Client: The target is the DUF4265 domain-containing protein from Ramlibacter sp. WS9.

Target sequence: MTCQSTRTHNSRLRLRRSCWWSGHLHVRHQAGLVETTNLTFALAVDDGWPPVAAEGLPCRPVADGFEVLVPPLFVKGLAVGDVIRVKSEVNGQVTEWETLRASANSTVWLMVQGVDLRQELDELRALGCNTSSFPGGQVHSIDVPSSLAIEELESRLDGKYSEEQVALAYPVWRRED

Starting binder: MRRRRLTQEEAYRYFRDSFRFPSLDTVPYIYEQPGYRITVIVTIDRETGSVEVEIYEEELPRR

Predicted starting complex, target first:
Amino acid sequence: MTCQSTRTHNSRLRLRRSCWWSGHLHVRHQAGLVETTNLTFALAVDDGWPPVAAEGLPCRPVADGFEVLVPPLFVKGLAVGDVIRVKSEVNGQVTEWETLRASANSTVWLMVQGVDLRQELDELRALGCNTSSFPGGQVHSIDVPSSLAIEELESRLDGKYSEEQVALAYPVWRRED
Amino acid sequence: MRRRRLTQEEAYRYFRDSFRFPSLDTVPYIYEQPGYRITVIVTIDRETGSVEVEIYEEELPRR
């Protein structure tokens, strides 16, 4: 089985790709050596939500499971740094897992309509929040480390926009503030 | 400033009721941190349930 990498136009873009028939991938990250496996999670779609039936999450294999590396957009109950064990798969998609160790990080879901929050997301990333985005710029998730005061996030995203422009949800809340 | 923080189940209902998205078979998920972007493209064959995954990494200019 042969896979190929394709690069785009930007200056130091490197594209690394491994393909599996089962939906598992191993990826070498060029700026730092990290063994990464994609886990594809099956999503229960109900009346059009979520808008997709599967979500791929980069994970790092560890001795007893997989460490979540990105904040999920649709998969419930997970945050960056959580270690999970896969219990069931169907057609290369995880259908059942359990959390072995929970990190101290929280996950925030962000829905955006009619405003451009790119600058705010850039600022949050500079403060240590990783972000995940769905095509079209309306759906994001934000990894919030325990060291960052939640006011840093909420003052940027909540206090200056209407509920119709910006909606926040907190599927994983592991903080006191 | 009394905005209530939605739980994950409340968000699912609110987003479903408030927004409409087309159903997608191929989705580029974008993950960003300072200096890096990872794109994971998931393609779902709805007839068989099979998935294909492509991963792309790029270094970004620092700001």
């Amino acid at each position: 089985m042969t896979c190929q990498s394709t690069r785009t136009h930007n200056s130091r873009l490197r594209l690394r790709r491994s393909c599996w028939w089962s939906g598992h991938l191993h990826v070498r990250h060029q700026a730092g050596l990290v063994e990464t496996t994609n886990l594809t999670f099956a999503l229960a779609v109900d009346d059009g939500w979520p808008p997709v039936a599967a979500e791929g999450l980069p994970c790092r294999p560890v001795a007893d499971g997989f460490e979540v590396l990105v904040p999920p957009l649709f998969v419930k109950g997970l945050a960056v740094g959580d270690v999970i064990r896969v219990k069931s798969e169907v057609n290369g998609q995880v259908t059942e897992w359990e959390t072995l160790r929970a990190s101290a990080n929280s996950t925030v879901w962000l829905m955006v309509q009619g405003v451009d929050l790119r600058q705010e997301l850039d600022e949050l990333r500079a403060l240590g929040c990783n972000t995940s985005s769905f095509p079209g710029g309306q759906v994001h998730s934000i990894d919030v480390p325990s060291s960052l005061a939640i006011e840093e996030l909420e003052s940027r995203l909540d206090g200056k926009y209407s509920e119709e422009q910006v909606a926040l949800a907190y599927p994983v809340w592991r903080r006191e503030d | 400033m009394r905005r209530r923080r939605l739980t994950q189940e409340e968000a699912y209902r609110y987003f479903r009721d408030s927004f409409r998205f087309p159903s997608l078979d191929t989705v580029p998920y974008i993950y960003e941190q300072p200096g890096y972007r990872i794109t994971v493209i998931v393609t779902i064959d709805r007839e068989t349930g099979s998935v294909e995954v492509e991963i792309y990494e790029e270094e970004l200019p620092r700001r």

Consultant: Every structure and outcome here is a model's prediction, not a measurement.

Client: Is the binder variant with F21L and S23D predicted to bind better?

Consultant: No, predicted comparable, so the parent sequence stays. In the binder's loop, leucine keeps the phenylalanine's contacts with target W49, P51, F134, Q138 and V139, suggesting that an aromatic ring is dispensable. Position 23 only grazes target P51 either way.

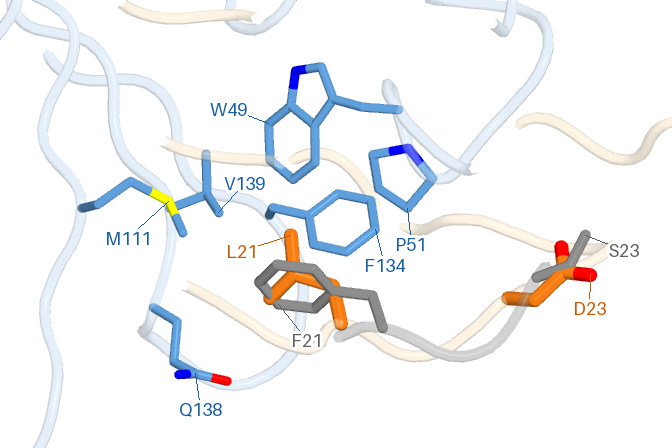
F21L and S23D near target W49, P51 and F134, with old side chains gray, new ones orange and target residues blue. Each close-up shows one of several predicted models, with close polar atoms joined by dashes; a bond that most other predictions lack is treated as absent in the text.

Client: Gain, loss or no change from Y12V, I30N and R63N?

Consultant: A large predicted loss, with no reliable pose. Binder Y12, in the helix, lies against target W49, P50, K76 and W109 and hydrogen-bonds to F74's backbone. Valine lacks that reach and hydroxyl, a plausible cause. However, binder I30 pairs with target S133 through its backbone, and asparagine may weaken that strand. Binder R63 has no lasting contact.

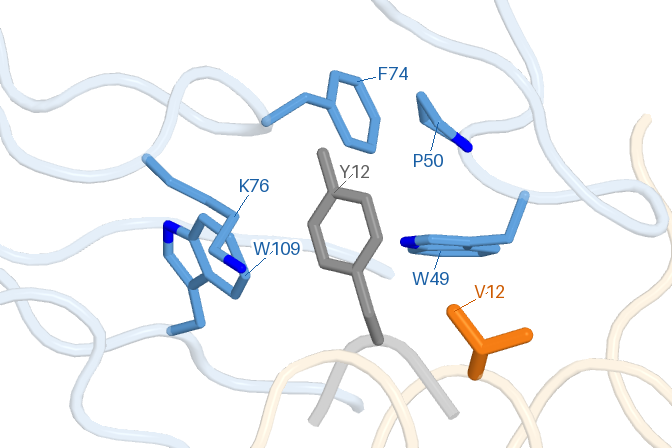
Y12V with target W49, P50, F74, K76 and W109.

Client: Does the variant with Y14F, Y36T and G49S bind more or less avidly than the parent sequence?

Consultant: Less avidly, by prediction, and its placement is uncertain. In the parent sequence, binder Y14 touches target A167, Y36 touches target H29, and G49's backbone hydrogen-bonds to target Q93. Losing a hydroxyl, a ring or glycine's flexibility could each matter.

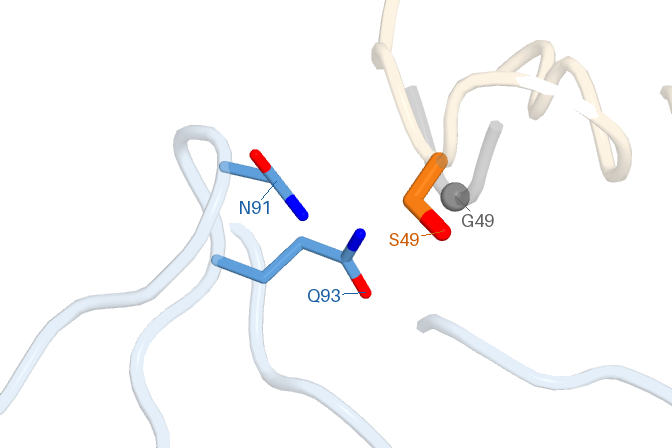
G49S near target N91 and Q93.

Client: What would you expect Y31A and Y36D to do to binding strength?

Consultant: Probably weaken it; the model cannot place this variant confidently. Binder Y31, in the first strand, rests against target P58, V70 and S132 and hydrogen-bonds to G56's backbone. Alanine would leave that surface uncovered, though losing the binder's Y36 ring beside target H29 may also contribute.

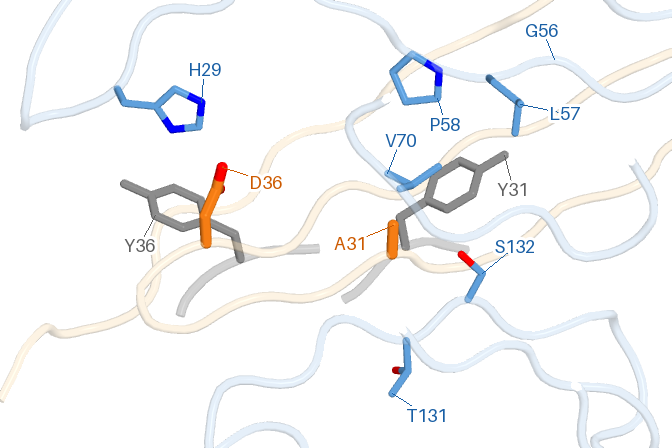
Y31A and Y36D with target H29, G56, P58, V70 and S132.

Client: Is the F21L and L24R variant predicted to be the better binder?

Consultant: No, predicted worse, without a dependable pose. Binder L24 lies against target F134, and arginine brings a charge there. F21L was tolerated earlier, which casts suspicion on L24R or the combination in this parent sequence, but the contacts cannot settle it.

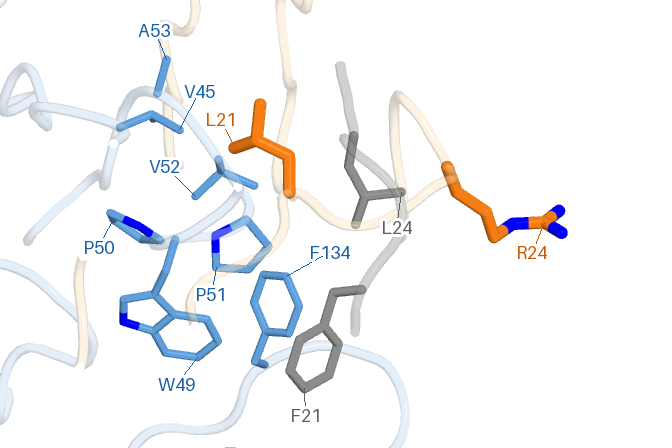
F21L and L24R, laid onto the earlier pose, near target W49, P51 and F134.

Client: Gain, loss or no change from R2K, R4K and F19L?

Consultant: A large predicted gain, and this becomes the parent sequence. At the binder helix's end, L19 keeps phenylalanine's contacts with target M111 and Q113 and adds W49 and Q138. Binder Y14 and F15 also gain target M111 and L110, respectively, although R16 loses its salt bridge to target D46. Positions 2 and 4 make no stable contact before or after, so a better-fitting leucine is the likeliest explanation, though it is not isolated.

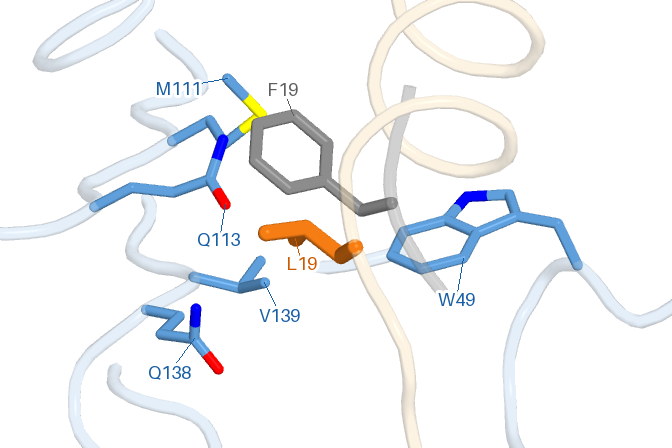
F19L with target W49, M111, Q113 and Q138.

Client: Do E32K and P34W make binding more or less avid?

Consultant: Much less avid, the model predicts, and no trustworthy pose emerges. Binder E32 forms a salt bridge with target R125 and pairs with T131's backbone. Lysine would turn that attraction into repulsion, while tryptophan adds bulk where binder P34 meets the same arginine. Either could be responsible.

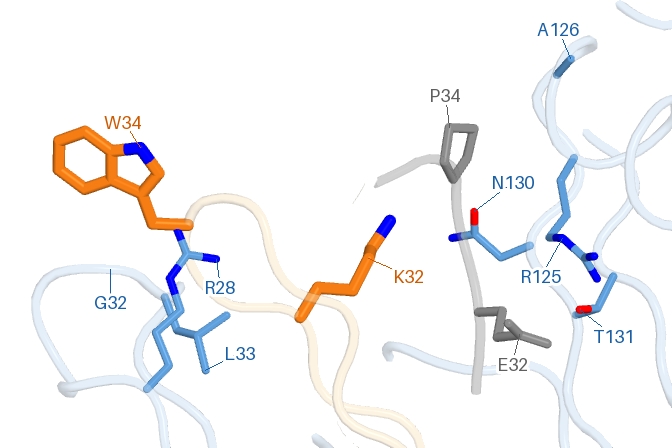
E32K and P34W, laid onto the earlier pose, near target R125 and T131.

Client: What should A11I, L19I and E58V do to binding?

Consultant: Probably weaken it greatly, with the pose unresolved. Binder A11 sits against target W109, where isoleucine may not fit. Isoleucine also branches nearer the backbone than leucine, which could spoil position 19's fit by target W49 and M111. Binder E58 has no persistent contact.

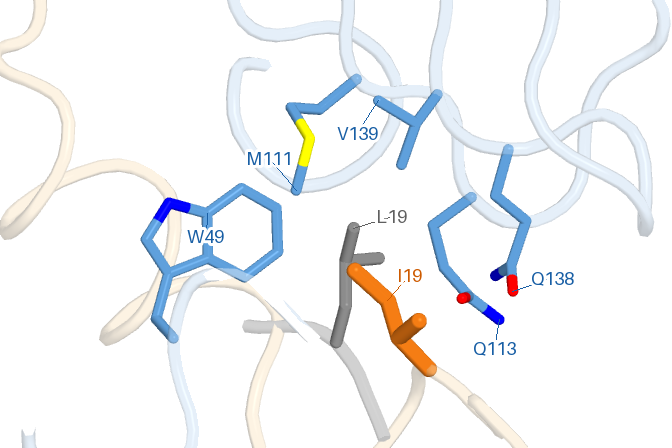
L19I with target W49, M111, Q113 and Q138.

Client: Is the variant with R5N, R16N and Y31R predicted to bind better?

Consultant: No, predicted far worse, with no convincing placement. Binder R5 and R16 form salt bridges with target E154 and D47, respectively, which short, neutral asparagine cannot keep. Arginine also replaces the binder's Y31 ring beside target P58 and V70. The blame cannot be divided.

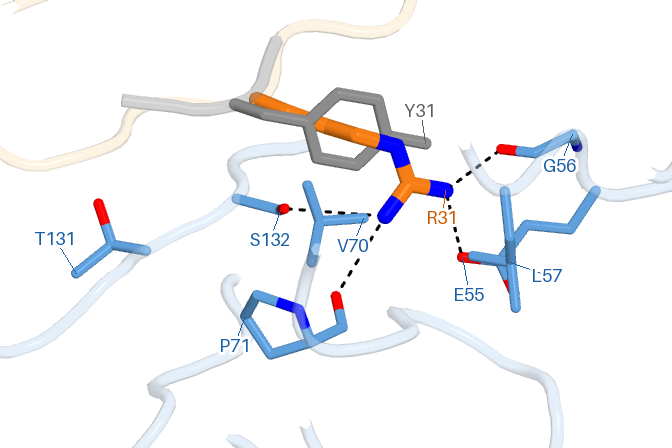
Y31R near target G56, V70 and S132.

Client: Gain, loss or no change from E57W and E59Y?

Consultant: A predicted loss. In the binder's last strand, E57 only brushes target R28, whereas W57 reaches V27, H29, Q30 and L33. Position 59 trades its salt bridge with target R28 for contact with Q30, and binder P34 loses target R125. The added aromatic contact apparently does not repay what is lost.

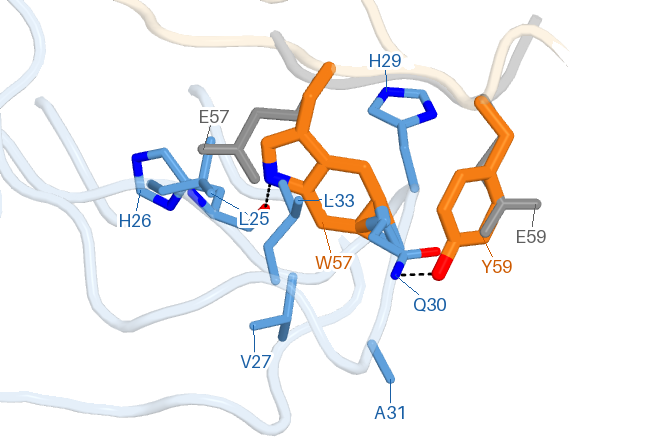
E57W and E59Y with target V27, H29, Q30 and L33.

Client: With S23F and V27T, is binding more or less avid?

Consultant: More avid, by prediction, making this the parent sequence. Binder S23 has no steady partner, but F23 settles against target V45, P51, V52 and A53. T27 keeps valine's contacts with target V52, F134 and P135. Covering the nonpolar patch probably helps, although binder K2 and R5 also gain salt bridges to target E154 and D177, respectively.

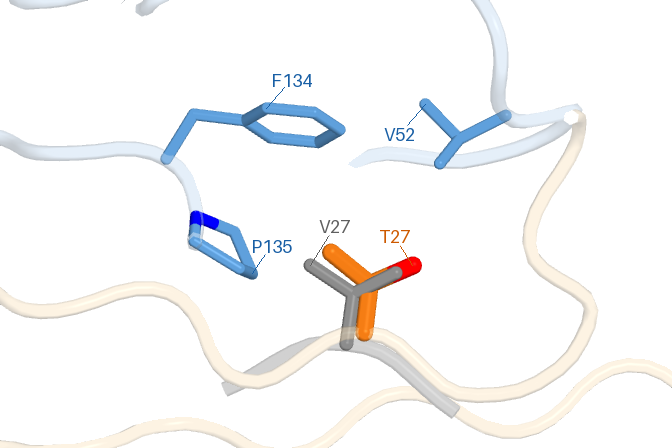
V27T with target V52, F134 and P135.

Client: What do you expect from K2R and R16W?

Consultant: Probably much weaker binding, and the pose shifts. Binder R16 touches target W49 and pairs with D47's charge; tryptophan only skims D47. Position 2 loses its salt bridge to target E154, and binder R3 loses hydrogen bonds to the target backbone. Since the starting binder also has R2, R16W is the stronger suspect.

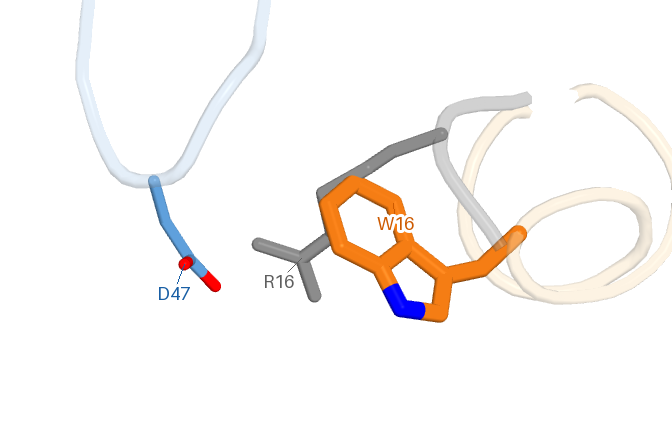
R16W near target D47, with the old binder laid onto the new pose.

Client: Is the F23Y and E32F variant predicted to be better?

Consultant: No, predicted far worse, with a shifted pose. Binder Y23 leaves phenylalanine's patch and only grazes target P51, perhaps because its hydroxyl suits that nonpolar site poorly. Binder F32 keeps the backbone pairing with target T131 and still touches R125, but forfeits the salt bridge. Both losses could matter.

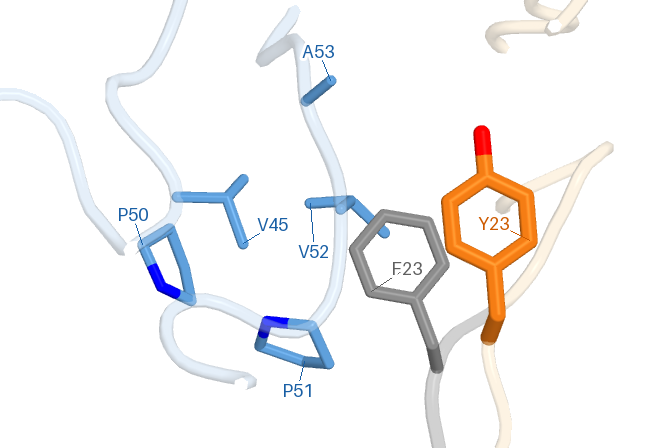
F23Y with target V45, P51, V52 and A53.

Client: Gain, loss or no change from F21L and I30V?

Consultant: A predicted gain, and the parent sequence takes both edits. Binder F21 now touches target P51 and F134; leucine keeps these and regains W49. Binder V30 retains the backbone pairing with target S133. F21L gave no gain in earlier variants, so its benefit may depend on the new neighbours L19 and F23, or I30V may be responsible.

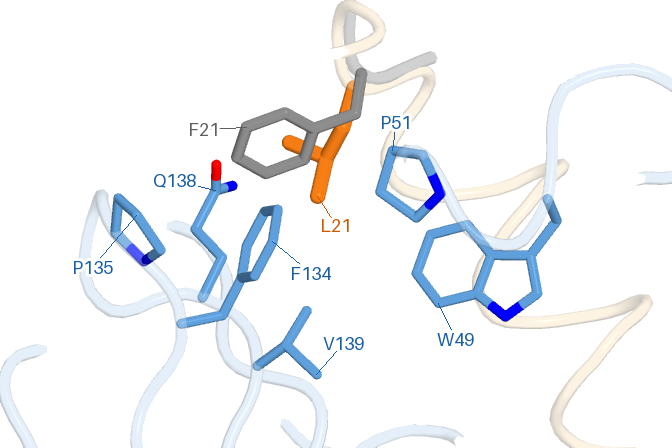
F21L with target W49, P51 and F134.

Client: Do F15M and F23P bind the target more or less avidly?

Consultant: Less avidly, the model predicts. In the binder's helix, M15 keeps phenylalanine's contacts with target W49, W109 and M111 but swaps L110 for V139, while S18 and L19 lose target M111. Binder P23 hardly reaches target P51, leaving the patch F23 covers. Both edits plausibly loosen the nonpolar packing.

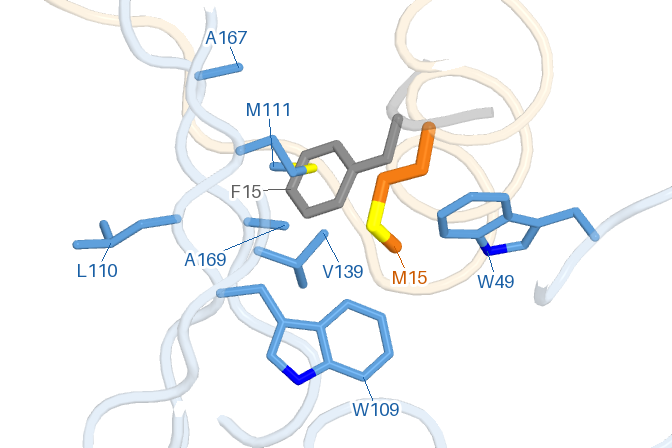
F15M with target W49, W109, L110, M111 and V139.

Client: What would L24R, Y29F and R62I do to binding strength?

Consultant: Probably nothing, so the parent sequence stays. Binder F29 loses tyrosine's hydrogen bond to target A54 but still lies against E55, L73 and F74, suggesting the hydroxyl is expendable. Binder R24 keeps its backbone pairing with target P51 and contact with F134, and adds P135. L21 with R24 fared worse earlier, so context evidently matters. Position 62 has no steady contact either way.

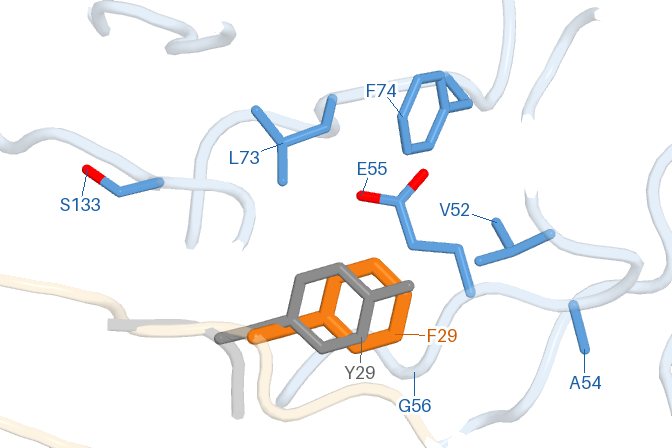
Y29F with target A54, E55, L73 and F74.

Client: Which design is best overall?

Consultant: The one carrying R2K, R4K, F19L, F21L, S23F, V27T and I30V. It is predicted to bind far better than the start, with a confidently modelled interface.

Final binder: MKRKRLTQEEAYRYFRDSLRLPFLDTTPYVYEQPGYRITVIVTIDRETGSVEVEIYEEELPRR

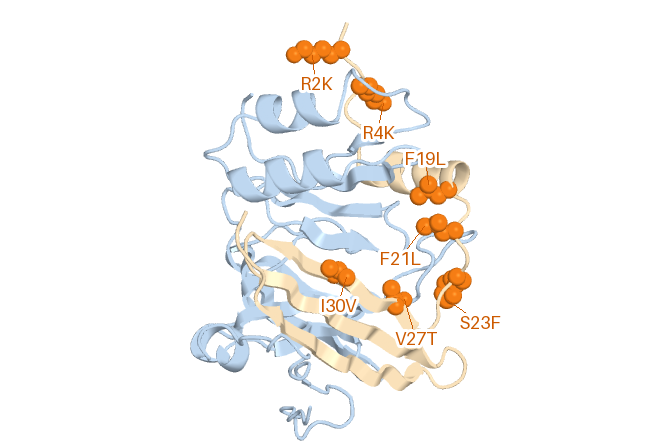
The final complex, target pale blue and binder pale orange, with side chains that differ from the start as orange spheres.

Client: What does this target want from a binder?

Consultant: The predictions favor nonpolar coverage around target W49, W109 and M111, from small A11, aromatic Y12 and F15, and L19 in the binder's helix. In the following loop, they favor L21 by target P51 and F134, and F23 over target V45 and P51 to A53. The binder's first strand pairs with target T131 and S133, with rings at 29 and 31 alongside. Charges complement the target: binder R3, R5 and R16 meet D158, E154 and D47, respectively, and binder E32 meets R125.

The predictions argue against shrinking binder Y12 or Y31, removing the charge at 5, 16 or 32, putting tyrosine or proline at 23, or adding aromatics at 57 and 59. Because the edits come in groups, each preference for a single position remains an inference.